Student: A leucine on a loop of TsaE, the Flavobacteriales tRNA threonylcarbamoyladenosine biosynthesis protein, meets both helices of an 84-residue minibinder.

The target is: MKQKYTLEEIPRIAKEIIESIDCKVILFNGEMGVGKTTLIKELVKQLGVKDIANSPTFSLVNEYISESNQIIYHFDFYRINSVEEAMDIGIEDYFYNDAWCFIEWGEKVENLLPLKTVNVNILANGDNERTIEIN

The starting binder is: SEAAQIAELERRAEARLFALRRALRDYYRGSQRRANALRARGGEENERLVEQLRREFEEFNARIRQQNRQVRRQLRQEIAEVLA

In silico complex, binder last:
Amino acid sequence: MKQKYTLEEIPRIAKEIIESIDCKVILFNGEMGVGKTTLIKELVKQLGVKDIANSPTFSLVNEYISESNQIIYHFDFYRINSVEEAMDIGIEDYFYNDAWCFIEWGEKVENLLPLKTVNVNILANGDNERTIEIN
Amino acid sequence: SEAAQIAELERRAEARLFALRRALRDYYRGSQRRANALRARGGEENERLVEQLRREFEEFNARIRQQNRQVRRQLRQEIAEVLA
Repeated sequence: MKQKYTLEEIPRIAKEIIESIDCKVILFNGEMGVGKTTLIKELVKQLGVKDIANSPTFSLVNEYISESNQIIYHFDFYRINSVEEAMDIGIEDYFYNDAWCFIEWGEKVENLLPLKTVNVNILANGDNERTIEIN
Repeated sequence: SEAAQIAELERRAEARLFALRRALRDYYRGSQRRANALRARGGEENERLVEQLRREFEEFNARIRQQNRQVRRQLRQEIAEVLA
């Protein structure tokens, strides 16, 4: 899947991802400020999470629980200094549950990722336009 | 079938990646135990040894990364050959 979209179209992109992807471990790749977190928050909303203001358990992982009791994890490894920080909380165990895992900066924990992942690549084409490629 | 061949290739790659993750976890646990014992004894020499253990873990992790990438590359090549 490869297409262009505007930031106003993020809800449509999020719906397409949820409906088309059969792997729940999803890596979001792109430069800082490209819109990874914005897309993830929309995905969380569309999966049925009503209150996104929950405090994170740790700086690395935010957990959400949908109204249908699905568990959704949002990982942000931007500030991690070493893979040891991820290993201390057993990050790899999160990937083997029946839960959505939305991962930013996943290259920092490359050695802990399962074989089957989906890569969402986002490139800015200007102030309001993005190209998304899903592999 | 092609689907069956690809599924078998993926299963073998997953097993290899699992072995690499296990090796990394076991190494880290051993390194952590030794570092904790050294920290408990304290002193400048023991702090130096803790730093050496950290560097050795980083080197081991880099080797695991290299092997992990090789497994993934080999799988992609094998799938491409099946589909050719």

Tutor: That is target L115. All structures and outcomes here are predictions, with no experiment behind them. Each step alters the template, meaning the best binder so far.

Student: Binder N68 only grazes target E110 and N111. Does N68→V tend to improve or spoil binding?

Tutor: It is predicted to spoil it badly, leaving no reliable pose. Valine may be too greasy or branched for this spot, but such faint contacts explain little.

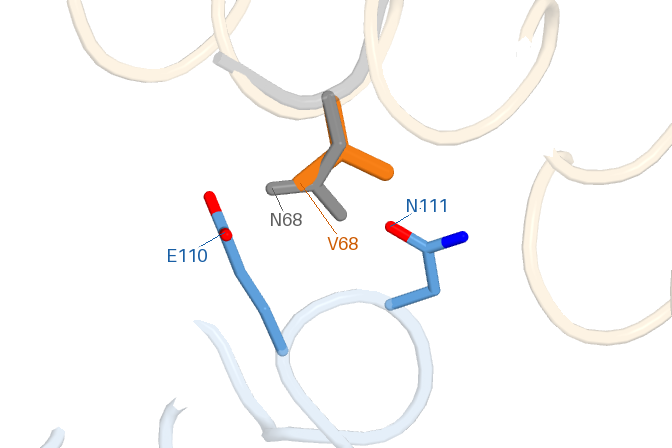
Binder N68→V is shown by target E110 and N111, with the old side chain gray, the new one orange and target residues blue. Throughout, dashed lines are the polar contacts of just the one model drawn; a bond that most other predictions lack is treated as absent in the text.

Student: Any binding benefit from L24→A/N68→S? Binder L24 rests against target M87, and N68 skims E110 and N111.

Tutor: None. The pair is a large predicted liability, with no convincing placement. Alanine may leave M87 uncovered, though either substitution could be responsible.

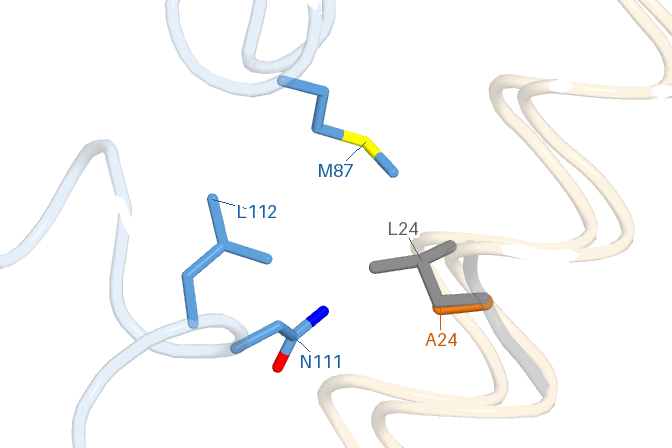
Binder L24→A is laid onto the template's pose near target M87, N111 and L112.

Student: Binder I64 leans on target N111. Would I64→S/N68→E, which also replaces that lightly touching asparagine, make binding worse or better?

Tutor: Far worse in the model, again without a dependable pose. Glutamate might repel target E110, and serine offers less packing. Every variant so far loses N68, so it may matter more than its contacts suggest.

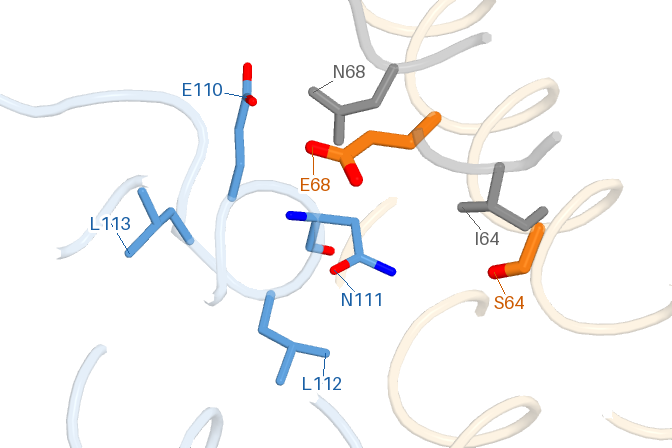
Binder I64→S/N68→E appears with target E110, N111, L112 and L113.

Student: Binder Y28 lies against target E84 and M87 and hydrogen-bonds to D88, while binder R69 forms a salt bridge with target E110. Does Y28→H/R69→Y help or spoil things?

Tutor: It greatly spoils predicted binding, and no trustworthy complex emerges. Histidine may fall short of D88, and tyrosine lacks the charge to pair with E110, but their effects aren't separated.

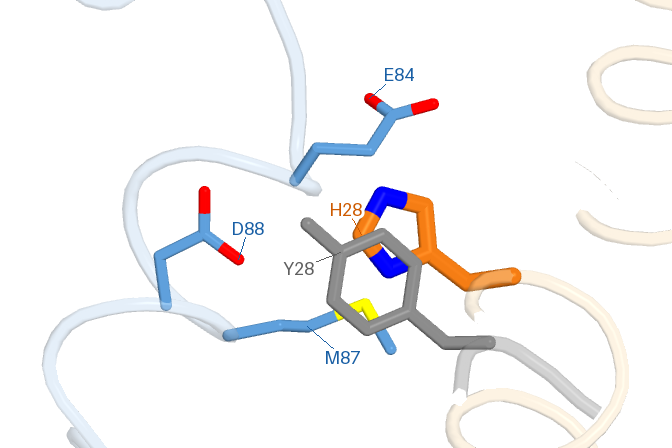
Binder Y28→H is drawn beside target E84, M87 and D88.

Student: On the first helix, binder L17 touches target L115, and binder R25 forms salt bridges with target E92 and D93. Any benefit from L17→V/R25→E?

Tutor: Yes, a predicted benefit, and this becomes the template. V17 keeps the L115 contact, and binder R72 now packs there too. E25 touches target M87 and E92 but puts negative charge near E92 and D93, while binder R21 loses its hydrogen bonds to the target. Perhaps a better fit at the loop outweighs those costs.

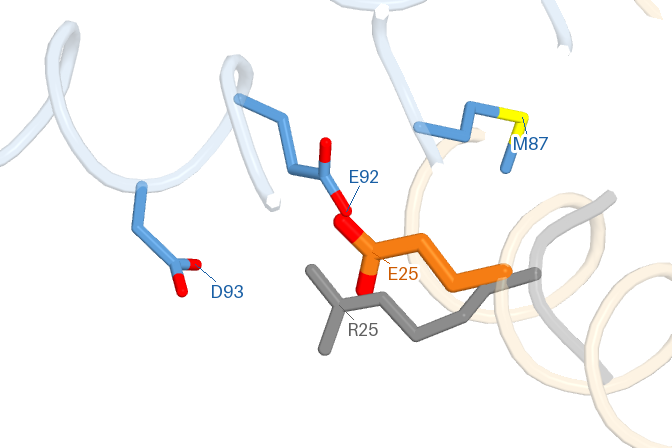
Binder R25→E is shown with target M87, E92 and D93.

Student: Binder I64 contacts target N111, and binder R72 hydrogen-bonds to the backbone of target P114 and L115. Would I64→T/R72→V be worse or better?

Tutor: Much worse, by prediction. T64 hardly reaches N111, V72 hardly reaches L115, and binder A13 loses its hold on L115. Both replacements are probably too short, and valine's side chain cannot donate hydrogen bonds.

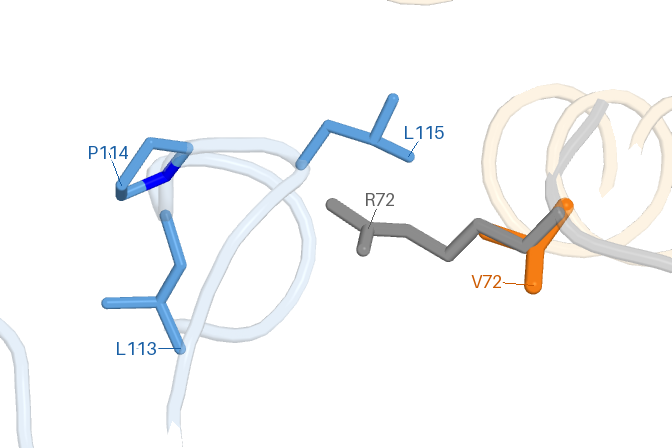
Binder R72→V appears beside target L113, P114 and L115.

Student: Binder R65 lies against target E110, and binder L75 against target L115. Does R65→K/L75→A improve or spoil binding?

Tutor: It seems to do neither in the model, so the template stays. K65 merely brushes E110 and N111, and A75 has no lasting contact. Apparently those original contacts are dispensable here.

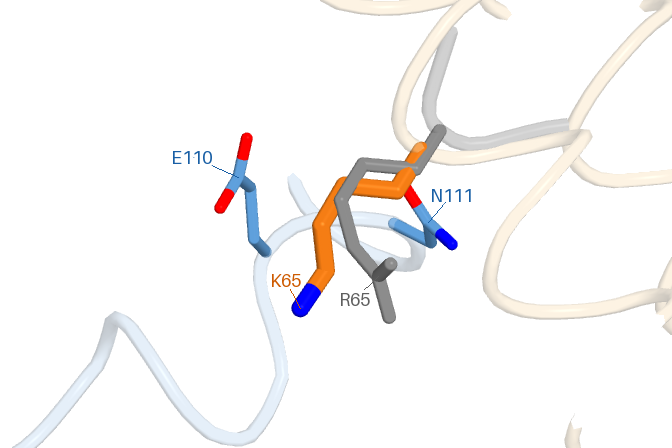
Binder R65→K is drawn with target E110 and N111.

Student: Any gain from E14→L/N61→I? Binder E14 touches target L115, and binder N61 hydrogen-bonds to target N111.

Tutor: None. It's a severe computed liability, with no credible pose. Isoleucine cannot reproduce asparagine's side-chain hydrogen bonding, a plausible cause, although L14 may share the blame.

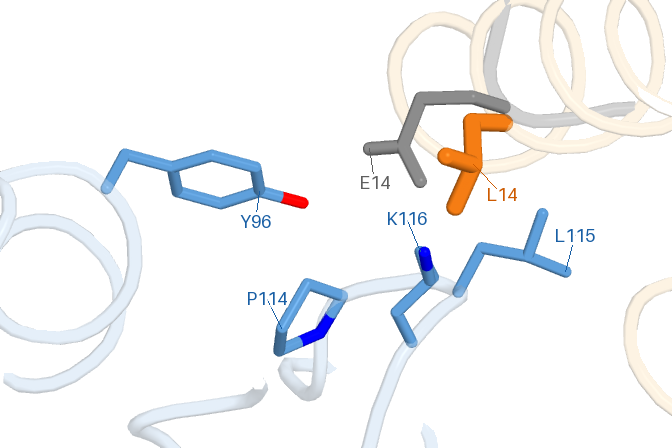
Binder E14→L is overlaid on the template's pose near target Y96, P114, L115 and K116.

Student: Binder R21 now sits against target E92, Y96 and L112. Hypothetically, would R21→M make binding worse or better?

Tutor: Better, the prediction says, and M21 joins the template. It touches the same residues. Arginine had already lost its hydrogen bonds, so methionine probably supplies the packing without burying a charge beside Y96 and L112.

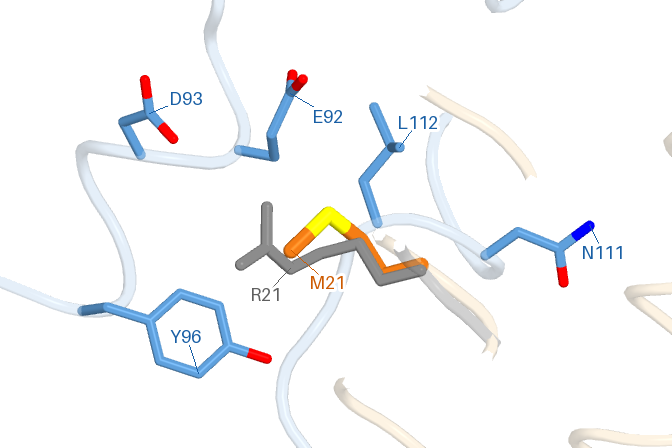
Binder R21→M is shown among target E92, D93, Y96, N111 and L112.

Student: In this template, binder V17 nestles against target P114 and L115. Does V17→M tend to help or harm?

Tutor: It harms modelled binding greatly. M17 retains L115 but loses P114, suggesting that a long side chain fits this loop less well than a compact one.

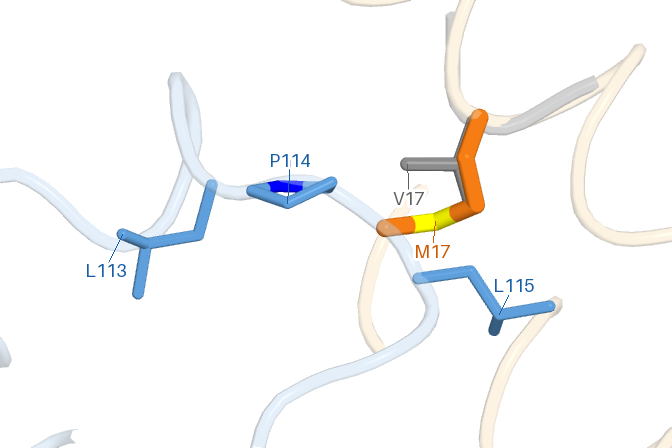
Binder V17→M appears with target L113, P114 and L115.

Student: Binder Q32 hydrogen-bonds to target D88. Any benefit from Q32→R?

Tutor: No predicted benefit, no harm, and the template keeps Q32. Arginine makes a salt bridge with D88, and binder L24 and R72 gain contacts with target N111 and L113, respectively. Exchanging one polar interaction for another may yield little overall.

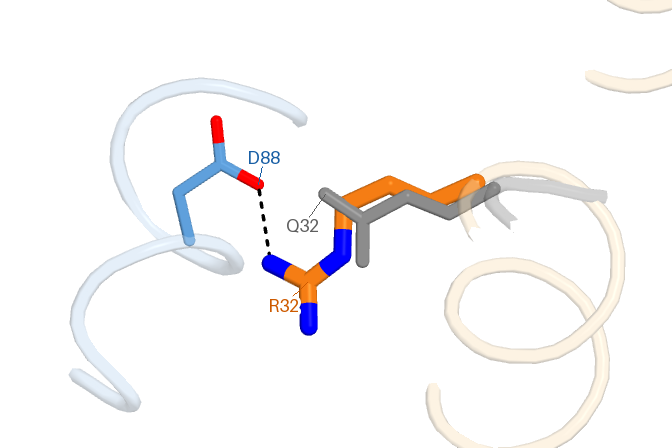
Binder Q32→R is drawn beside target D88.

Student: Would V17→L, restoring the original binder residue where valine meets target P114 and L115, be worse or better?

Tutor: Far worse, as computed. Like methionine, leucine touches L115 without P114, and binder R72 stops packing against L115, despite gaining a hydrogen bond to target L113. Extra bulk seems unwelcome, which hints that valine drove the earlier gain from L17→V/R25→E.

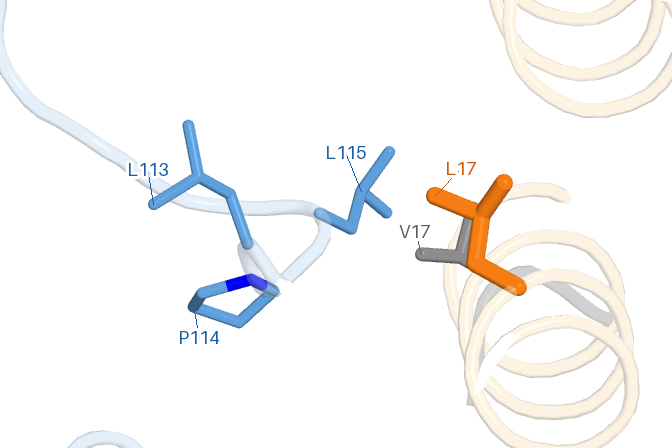
Binder V17→L is shown by target L113, P114 and L115.

Student: Binder E25 sits near the like charges of target E92 and D93, and binder Q32 bonds to target D88. Does E25→L/Q32→R improve or spoil binding?

Tutor: It is expected to improve it, and both enter the template. L25 packs against target M87 and E92, R32 pairs with D88, and binder R29 gains a salt bridge to E92. Since Q32→R alone changed little, leucine probably makes the difference by removing repulsion and covering M87, though the substitutions may cooperate.

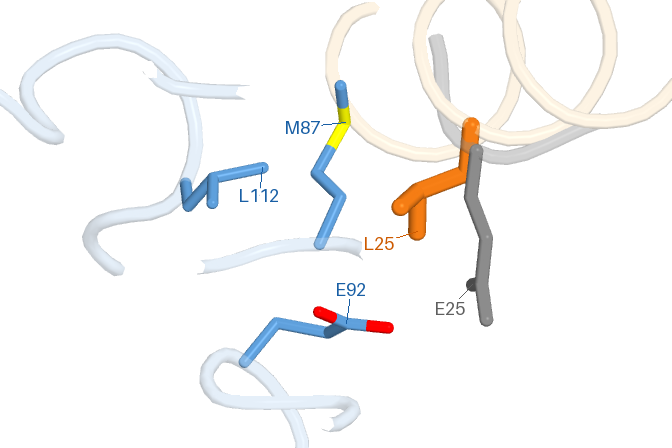
Binder E25→L appears with target M87, E92 and L112.

Student: Binder E10 just brushes target L115, and binder R54 has no persistent target contact. Any benefit from E10→S/R54→Q?

Tutor: None. It's a predicted liability. S10 still brushes L115 and Q54 stays out of contact, so the interface doesn't explain the loss.

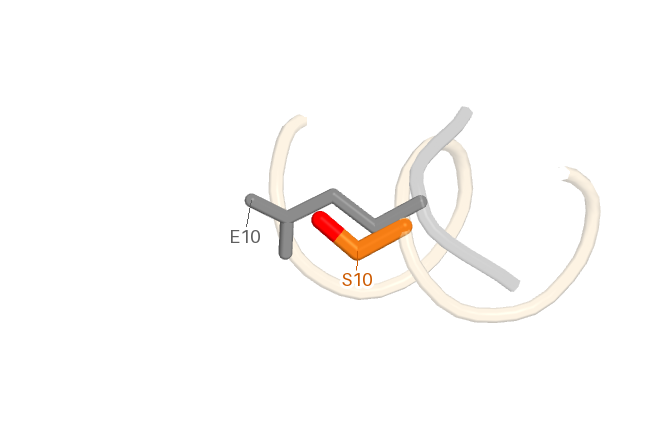
Binder E10→S is shown with no target residue near enough to draw.

Student: Binder L24 contacts target M87 and N111, and binder L75 contacts target L115. Would L24→F/L75→Y be worse or better?

Tutor: Neither, in the model, so the template stands. F24 additionally reaches target V83 and L112, Y75 keeps L115, and binder E10 forms a salt bridge with target K116. A broader interface need not be a better one.

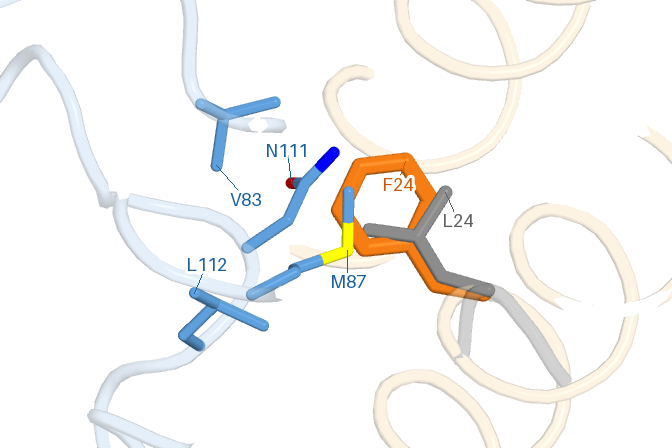
Binder L24→F is drawn among target V83, M87, N111 and L112.

Student: Binder A13 tucks against target L115. Does A13→M tend to improve or spoil binding?

Tutor: It tends to spoil predicted binding. M13 scarcely touches L115 despite its length, perhaps because it must turn away from a space that suits alanine.

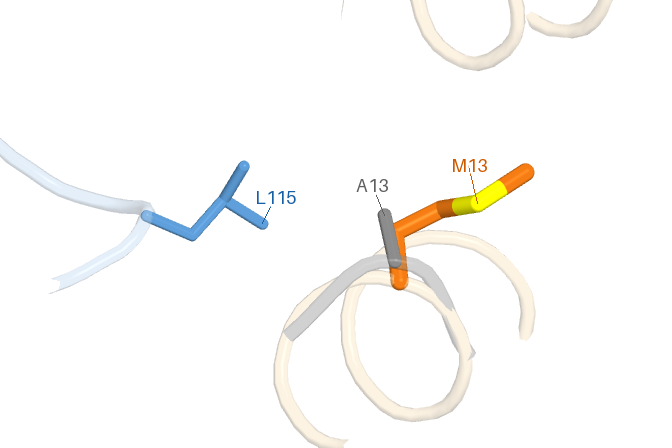
Binder A13→M appears beside target L115.

Student: Which design comes out best overall?

Tutor: The one carrying L17→V/R21→M/R25→L/Q32→R. It has a confidently modelled interface and is predicted to bind far better than the start.

Its sequence is: SEAAQIAELERRAEARVFALMRALLDYYRGSRRRANALRARGGEENERLVEQLRREFEEFNARIRQQNRQVRRQLRQEIAEVLA

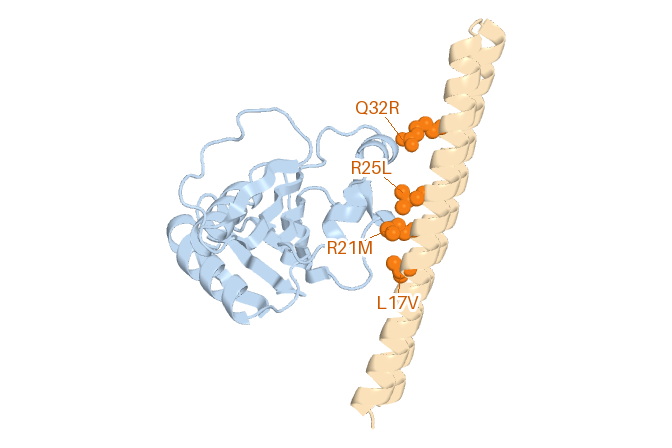
The whole final complex shows the target in pale blue and the binder in pale orange, with side chains that differ from the start as orange spheres.

Student: So what does this target want from a binder?

Tutor: Against the target loop around L115, the predictions favor small side chains, binder A13 and V17, with R72 hydrogen-bonding to the loop's backbone. They favor hydrophobic binder M21 against target Y96 and L112, and binder L24 and L25 over target M87. The target's acidic D88, E92 and E110 meet binder R32, R29 and R69, respectively, although adding R32 alone brings no predicted gain.

They also favor keeping binder Y28 by target D88, and binder N61, I64 and N68 near target N111, though of those only N68 was changed alone. Binder positions 65 and 75 look tolerant. Avoid bulk at 13 and 17, negative charge at 25, and trading the second helix's hydrogen-bonding side chains for greasy ones.